# Supplementary Note: Binder Replacements on a Helical Face of an Actinomycetota Zinc Ribbon Domain-Containing Protein

## The site and the starting interface

The target is a zinc ribbon domain-containing protein from Actinomycetota. The site lies on its helices and one connecting loop, and it poses a mixed chemical problem. Much of the surface is greasy, with Leu27, Leu42, Leu45, Met46, Ala49 and Leu52. Polar Gln24 and Gln53 interrupt it, and acidic Asp38, Asp56 and Glu63 lie around it. A binder must cover the hydrophobic part without leaving the charged and polar groups unanswered.

Target: MSHASASDLQERRDALARELAELQWDLGGLAYEMAIRDHFRLDVLMRQAGRLQEIDARLGEIEHLLRLETTGAAGACPQCGTLYARGALYCSHCAFQLVAVHAVNGSTTA

Starting binder: NPYEYVIEVPLRTGPLRLKIRRIRRTRRGRIVKIVFEQDGRRIVKYLIVVNGVAYLFINVSEEEAERAAREIEEAFQ

Predicted complex (target, then binder):
């Protein structure tokens, strides 16, 4: 599931990125056509701007999900190399302390 | 140097701005400046319309666009 989910998110991200680029190009095309006709429709340009904002927001959301999916393991234990999940305080394999607890006890022993 | 239309699209990477200004209106045509700004980059296009024919210029100065417009207008004299 997680591998298919990451691949699915990447495909969705790529599709949204293409859609955003197309909308930016279309905005230029609208401006060009309006300039040719010497008739500017601000409402039409603003509607296109709204579509750009909507797609950009969705793209940002997908990119955030991708960062979590691809970095769901916060790192590898410096002592044994076992991957640990984000939020883990101790390595599940060797009990090495990965993050500070209450800041006062944040030092690690190699 | 006010633009007649400024459309700002707030994006996560920074604002995308579309700015439009009519520079000149002549007997036979007009010059329209169209500016796209995004992520610190700026693309300036000049659309010159003479006798219903549109000419698009990119990467030229405003002075160059005005000169081109005069040359095009003179060609129709």
């Amino acid at each position: 599931m997680s591998h298919a989910s990451a691949s699915d998110l990447q495909e969705r991200r790529d599709a949204l990125a293409r859609e955003l680029a197309e909308l930016q190009w279309d905005l230029g095309g609208l401006a060009y056509e309006m300039a040719i006709r010497d008739h500017f429709r601000l409402d039409v340009l603003m509607r296109q701007a709204g579509r750009l904002q909507e797609i950009d927001a969705r793209l940002g959301e997908i990119e955030h999900l991708l960062r979590l999916e691809t970095t769901g393991a916060a790192g590898a234990c410096p002592q044994c190399g076992t991957l640990y999940a984000r939020g883990a305080l101790y390595c599940s394999h060797c009990a090495f302390q990965l993050v500070a607890v209450h800041a006062v006890n944040g030092s690690t022993t190699a | 140097n006010p633009y007649e239309y400024v459309i700002e699209v707030p994006l996560r990477t920074g604002p995308l701005r579309l700015k439009i200004r009519r520079i000149r209106r002549t007997r036979r045509g007009r010059i329209v400046k169209i500016v796209f700004e995004q992520d610190g980059r700026r693309i300036v296009k000049y659309l010159i319309v003479v006798n219903g024919v549109a000419y698009l210029f990119i990467n030229v100065s405003e002075e160059e666009a005005e000169r081109a417009a005069r040359e095009i207008e003179e060609a129709f004299q």

The binder is a 77-residue minibinder that meets this surface mainly with β-strands. On strand 1, binder Tyr5, Ile7, Val9 and Leu11 run from target Phe40 to Asp56. On strand 2, Leu16 and Leu18 cover Gln24, Leu27 and Ala31, while Arg22 and Arg25 form salt bridges with Asp38. Arg30, on strand 3, also pairs with Asp38. Leu47, Ala54 and Leu56, on strands 4 and 5, surround target Tyr32 and Ile36.

All structures and effects here are computed from modelled interfaces; none is measured, and whether any design really binds is unknown. Each design is compared with the running best, which changes only when a design is predicted to improve on it.

## Ala54Leu

Note on Ala54Leu: predicted binding goes down, and the running best stays as it is. Residue 54 is on strand 5, where the small alanine rests against target Ile36. Leucine keeps that contact, and nearby Ile34 and Lys45 pick up Tyr32, but binder Leu47 loses Ile36. The bulkier side chain may crowd its neighbors, though the contacts alone do not settle the matter.

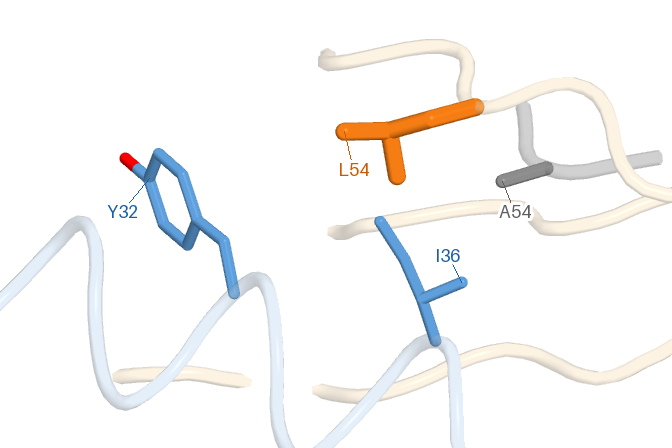
Ala54Leu beside target Tyr32 and Ile36, with the old side chain gray, the new one orange and the target's residues blue. Throughout, dashed lines are the polar contacts of just the one model drawn; the text goes by what most predictions agree on, which may be fewer bonds.

## Arg30Asn

Scoring Arg30Asn suggests poorer binding to the target, so the replacement is not kept. On strand 3, the arginine side chain hydrogen-bonds to the backbone of target Ala35 and Ile36 and forms a salt bridge with Asp38. Asparagine retains only a marginal contact with Asp38. It is shorter and uncharged, which probably explains the lost salt bridge.

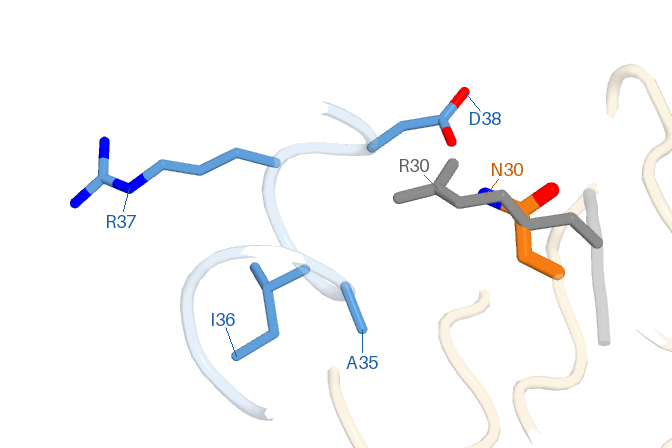
Arg30Asn near target Ala35, Ile36, Arg37 and Asp38.

## Leu11Thr, Val32Ile, Phe36Ile and Lys45Arg

If the binder is given Leu11Thr, Val32Ile, Phe36Ile and Lys45Arg together, it will likely bind the target much worse; the running best stands. Leu11 on strand 1 covers target Gln53 and Asp56, while Val32 and Phe36 on strand 3 touch Ala35 and Gly28. Lys45 on strand 4 has no steady contact. The model finds no reliable placement for the new design, so its contacts cannot be read. Threonine gives up hydrophobic bulk, a possible contributor, but this design cannot separate the four replacements.

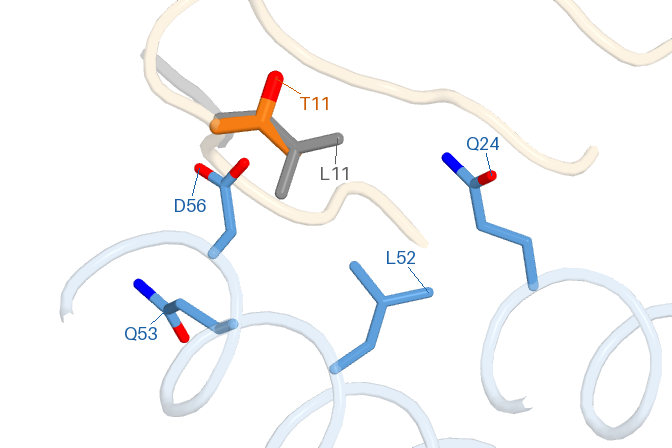
Leu11Thr, one of the four replacements, near target Gln24, Leu52, Gln53 and Asp56.

## Leu18Ile, Phe36Val, Asp39Glu and Glu64Ala

Checked in silico, Leu18Ile, Phe36Val, Asp39Glu and Glu64Ala together look like a binder downgrade, and the running best is retained. On strand 2, Leu18 touches target Leu27 and Ala31; isoleucine keeps only Leu27. On strand 3, Phe36 rests on Gly28, and valine loses that contact, perhaps because it is smaller. Asp39 and Glu64 have no steady contact before or after. The share owed to each replacement remains unknown.

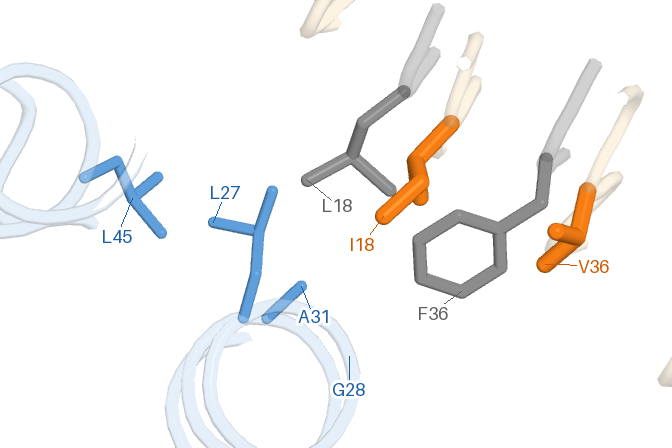
Leu18Ile and Phe36Val near target Leu27, Gly28, Ala31 and Leu45.

## Arg30Met

Note on Arg30Met: predicted binding goes down by a large margin, and the design is set aside. The replacement returns to the strand 3 arginine that bonds to the backbone of target Ala35 and Ile36 and pairs with Asp38. Methionine is long but uncharged, so it cannot form that salt bridge. This likely contributes to the loss, although the modelled pose is too uncertain to show what replaces the old contacts.

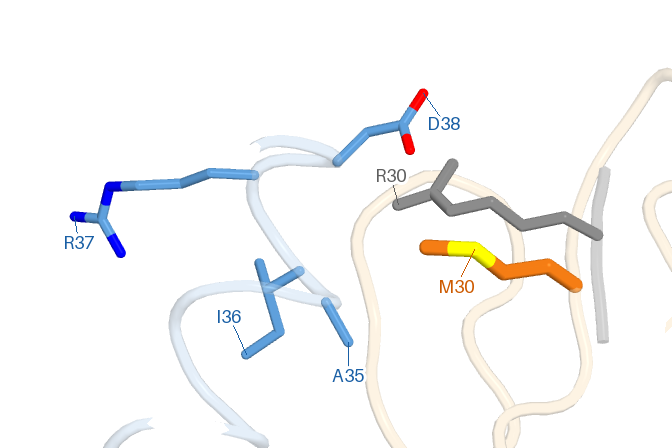
Arg30Met near target Ala35, Ile36, Arg37 and Asp38.

## Leu16Phe and Leu18Ala

Scoring Leu16Phe with Leu18Ala suggests far poorer binding to the target; the running best does not change. Both residues are on strand 2, where Leu16 covers target Gln24 and Leu18 covers Leu27 and Ala31. The pair adds an aromatic ring at one position and removes bulk at the other. Either change could disturb the packing, but the two are not tested apart and the new pose is unreliable.

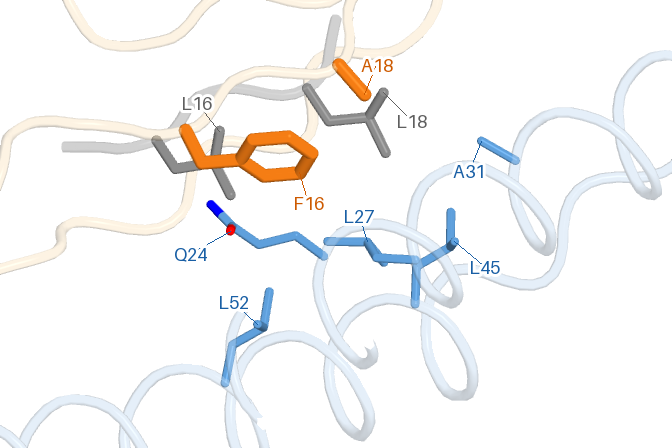
Leu16Phe and Leu18Ala near target Gln24, Leu27, Ala31, Leu45 and Leu52.

## Leu16Asp

If the binder is given Leu16Asp, it will likely bind the target much worse, so leucine stays in the running best. Leu16 lies against target Gln24, with hydrophobic Leu27 and Leu52 nearby. Aspartate puts a negative charge where a greasy side chain was, and that mismatch is a plausible cause of the loss. No dependable set of new contacts emerges.

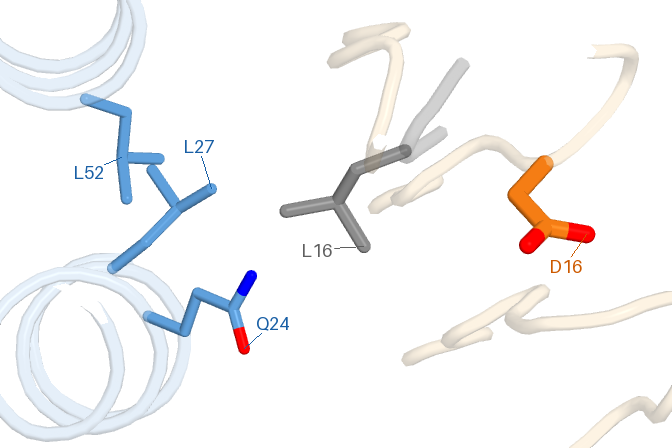
Leu16Asp laid onto the earlier design's pose, near target Gln24, Leu27 and Leu52.

## Arg12Pro

Checked in silico, Arg12Pro looks like a severe binder downgrade, and it is not carried forward. Arg12 is in the loop after strand 1. Its backbone hydrogen-bonds to target Asp56, and its side chain lies over Asp56 and Gly60. Proline lacks both the positive charge and the backbone N–H of other residues, so it suits this acidic edge poorly. That is an inference, since the model does not place the variant with confidence.

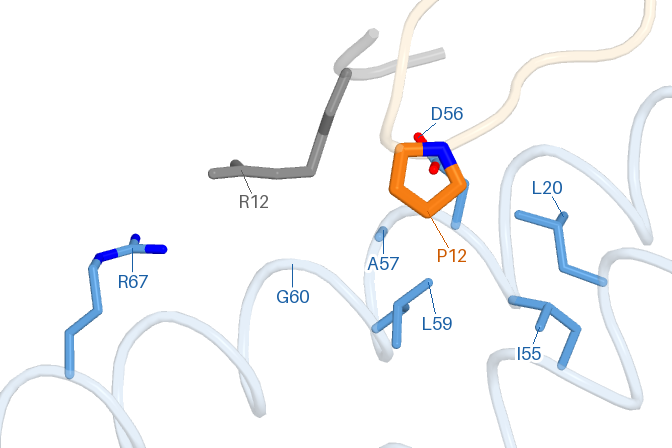
Arg12Pro laid onto the earlier design's pose, near target Leu20, Ile55, Asp56, Ala57, Leu59, Gly60 and Arg67.

## Arg30Lys and Leu56Lys

Note on Arg30Lys with Leu56Lys: predicted binding goes down sharply, leaving the running best in place. Arg30 makes its familiar bonds to target Ala35, Ile36 and Asp38, while Leu56 on strand 5 rests on Tyr32. Lysine preserves the charge at position 30 but puts a charge in place of a hydrophobic side chain at position 56. The second change may be costly, yet the design cannot assign blame, and its pose is unclear.

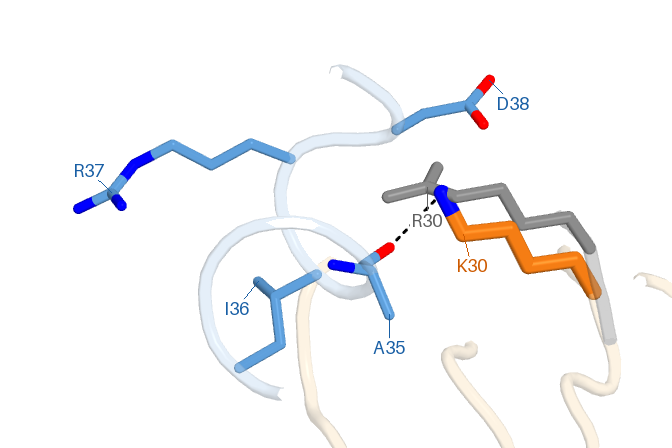
Arg30Lys, one of the two replacements, near target Ala35, Ile36, Arg37 and Asp38.

## Ile23Val

Scoring Ile23Val suggests better binding to the target, and this design becomes the running best. Residue 23 is on strand 2 and has no steady contact with the target, either as isoleucine or as valine. Valine is slightly smaller and still hydrophobic. Any benefit is therefore presumably indirect, and the contacts do not explain it.

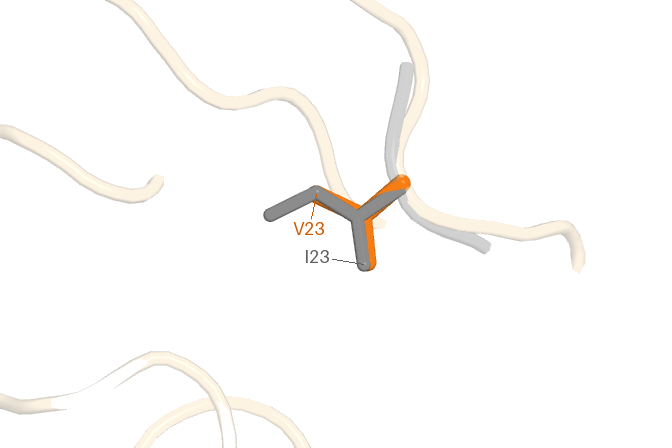
Ile23Val on strand 2, with no target residue close enough to be drawn.

## Leu11Thr

If the binder is given Leu11Thr alone, it will likely bind the target much worse; the running best keeps leucine. In that design, Leu11 on strand 1 contacts target Asp56. Threonine is smaller and more polar, so a loss of hydrophobic cover is the likeliest reason. This isolates a replacement seen earlier in a group and shows that it is predicted to be harmful by itself, though again without a trustworthy pose.

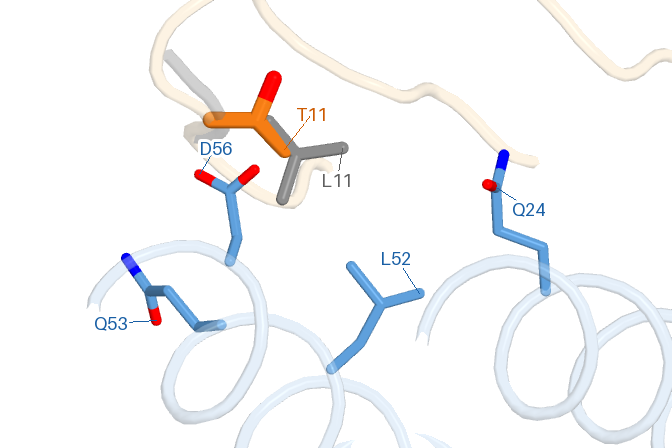
Leu11Thr as a single replacement, near target Gln24, Leu52, Gln53 and Asp56.

## Leu47Val and Ala54Pro

Checked in silico, Leu47Val with Ala54Pro looks like a binder upgrade, and the pair enters the running best. On strand 4, Leu47 contacts target Ala35 and Ile36; valine contacts Tyr32 and Ala35 instead. On strand 5, proline keeps alanine's contact with Ile36. Elsewhere, Ile34 gains Ala31 and Pro10 loses Gln53. The smaller valine may fit better beside proline, but the pair is not separated, so neither earns the credit alone.

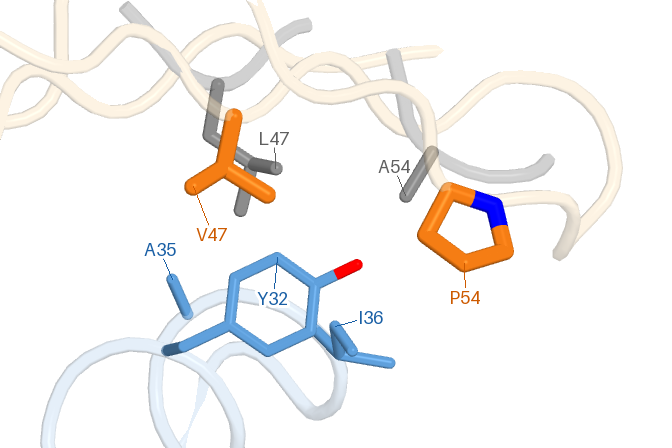
Leu47Val and Ala54Pro near target Tyr32, Ala35 and Ile36.

## Leu11His, Ile20Val, Val32Met and Gln38Ser

Note on Leu11His, Ile20Val, Val32Met and Gln38Ser: predicted binding goes down by a wide margin, and none is adopted. Leu11 contacts target Asp56, Ile20 on strand 2 contacts Phe40, and Val32 on strand 3 contacts Ala35. Gln38, also on strand 3, makes only slight contact with Gln24. Histidine is more polar than leucine, a possible liability, but the changes are mixed and the resulting pose is unresolved.

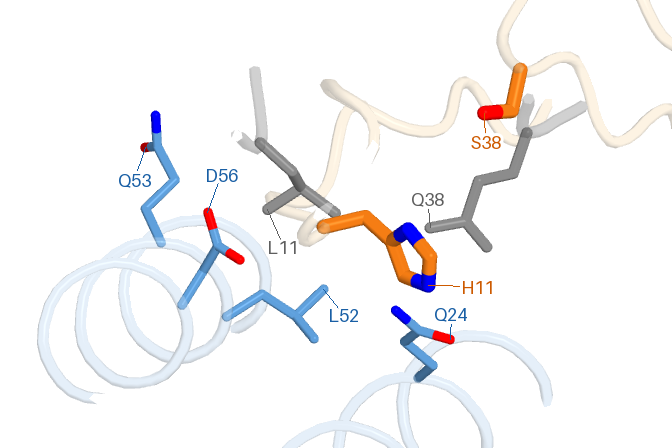
Leu11His and Gln38Ser laid onto the earlier design's pose, near target Gln24, Leu52, Gln53 and Asp56.

## Pro2Glu, Val9Ile, Pro15Ile and Phe36Met

Scoring Pro2Glu, Val9Ile, Pro15Ile and Phe36Met together suggests better binding to the target, and the design becomes the running best. On strand 1, Val9 touches target Ala49, Leu52 and Gln53; isoleucine keeps Ala49 and Gln53. On strand 3, Phe36 rests on Gly28, while methionine makes light contact with Gln24, Leu27 and Gly28. Residues 2 and 15 have no steady contact before or after. The contacts give no clear reason for the gain, which belongs to the group.

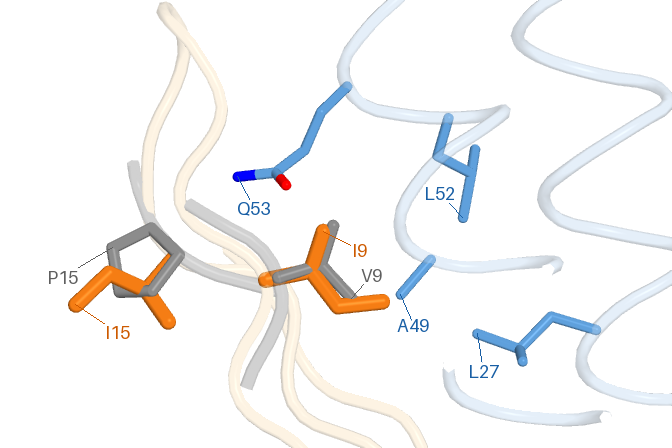
Val9Ile and Pro15Ile near target Leu27, Ala49, Leu52 and Gln53.

## Val32Ile and Val47Leu

If the binder is given Val32Ile and Val47Leu, it will likely bind the target worse, so both valines remain. Ile32 on strand 3 keeps its contact with target Ala35. Leu47 on strand 4 keeps Tyr32 and Ala35 and adds Ile36. The loss thus comes despite an extra contact. Added bulk may strain the packing, but the contacts do not show it.

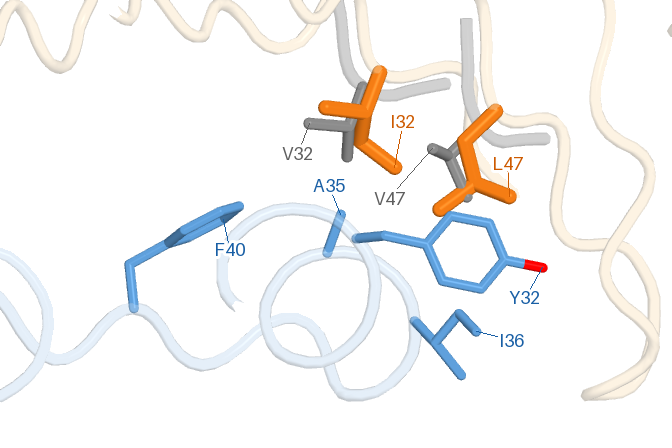
Val47Leu and Val32Ile near target Tyr32, Ala35, Ile36 and Phe40.

## Leu11Phe

Checked in silico, Leu11Phe looks like a marked binder downgrade, and leucine is retained. Leu11 covers target Gln53 and Asp56. Phenylalanine keeps Asp56, gives up Gln53, and reaches Leu20 and Leu52. It remains hydrophobic, so greasiness alone does not satisfy this position; the larger aromatic ring may fit poorly. The listed contacts do not account for the size of the loss.

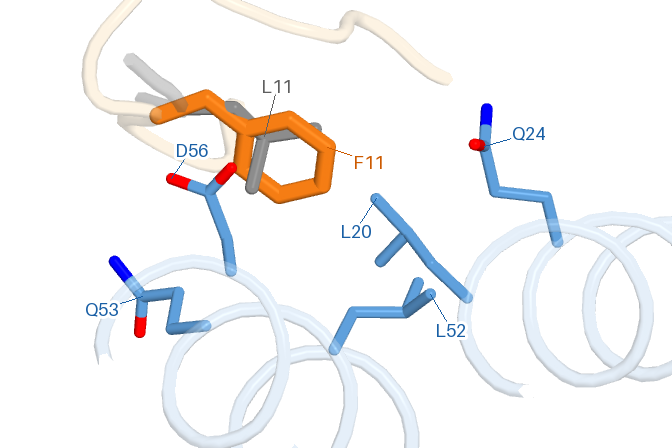
Leu11Phe near target Leu20, Gln24, Leu52, Gln53 and Asp56.

## Val47Glu

Note on Val47Glu: predicted binding goes down steeply, and the running best keeps valine. On strand 4, Val47 rests against target Tyr32 and Ala35. Glutamate replaces a compact hydrophobic side chain with a longer, negatively charged one, a likely mismatch with this surface. The model offers no dependable pose for the variant.

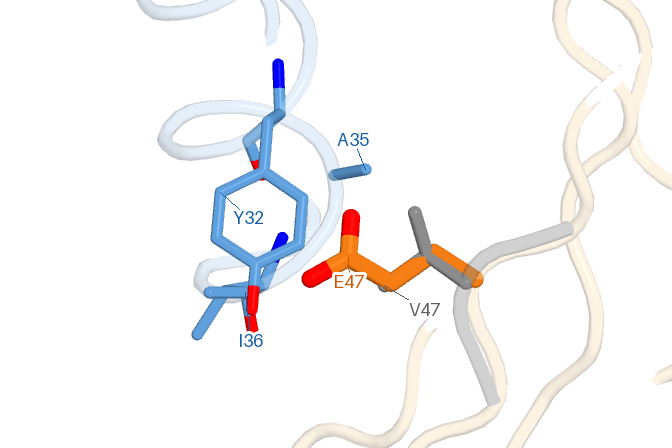
Val47Glu laid onto the earlier design's pose, near target Tyr32, Ala35 and Ile36.

## The overall best design

The overall best is the design that adds Pro2Glu, Val9Ile, Pro15Ile and Phe36Met to Ile23Val, Leu47Val and Ala54Pro. It is predicted to bind far better than the starting binder, and its modelled interface is confident.

Final binder: NEYEYVIEIPLRTGILRLKIRRVRRTRRGRIVKIVMEQDGRRIVKYVIVVNGVPYLFINVSEEEAERAAREIEEAFQ

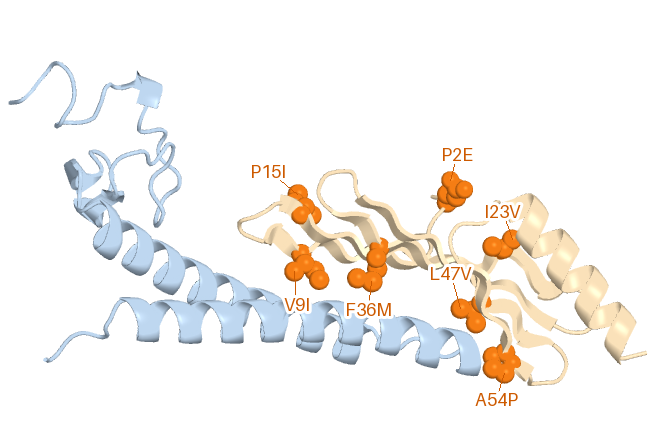
The whole final complex, with the target pale blue, the binder pale orange and the side chains that differ from the start shown as orange spheres.

## What this target wants from a binder

The predictions favor a hydrophobic strand face with charged residues at its edges. In the final model, binder Tyr5, Ile7, Ile9 and Leu11 cover the target from Phe40 to Asp56, while Leu16 and Leu18 cover Gln24, Leu27, Ala31 and Leu45. Position 11 is the most clearly tested: threonine and phenylalanine each bring a large predicted loss alone, so leucine is favored over both smaller polar and larger aromatic side chains. At position 16, a negative charge is best avoided.

The acidic residues favor arginine. Arg12 answers target Asp56 and Glu63, Arg22 pairs with Asp38, and Arg30 bonds to the backbone of Ala35 and Ile36. Asparagine and methionine at position 30 are both predicted to hurt; lysine is unresolved because it came with Leu56Lys. Proline at position 12 is best avoided.

Around target Tyr32, Ala35 and Ile36, the predictions favor compact hydrophobic side chains. Valine at 47 and proline at 54 do well as a pair, glutamate at 47 does badly, and leucine at 54 is unhelpful in the starting design. Ile23Val is a reminder that a residue away from the interface can also matter, even when the contacts do not say why.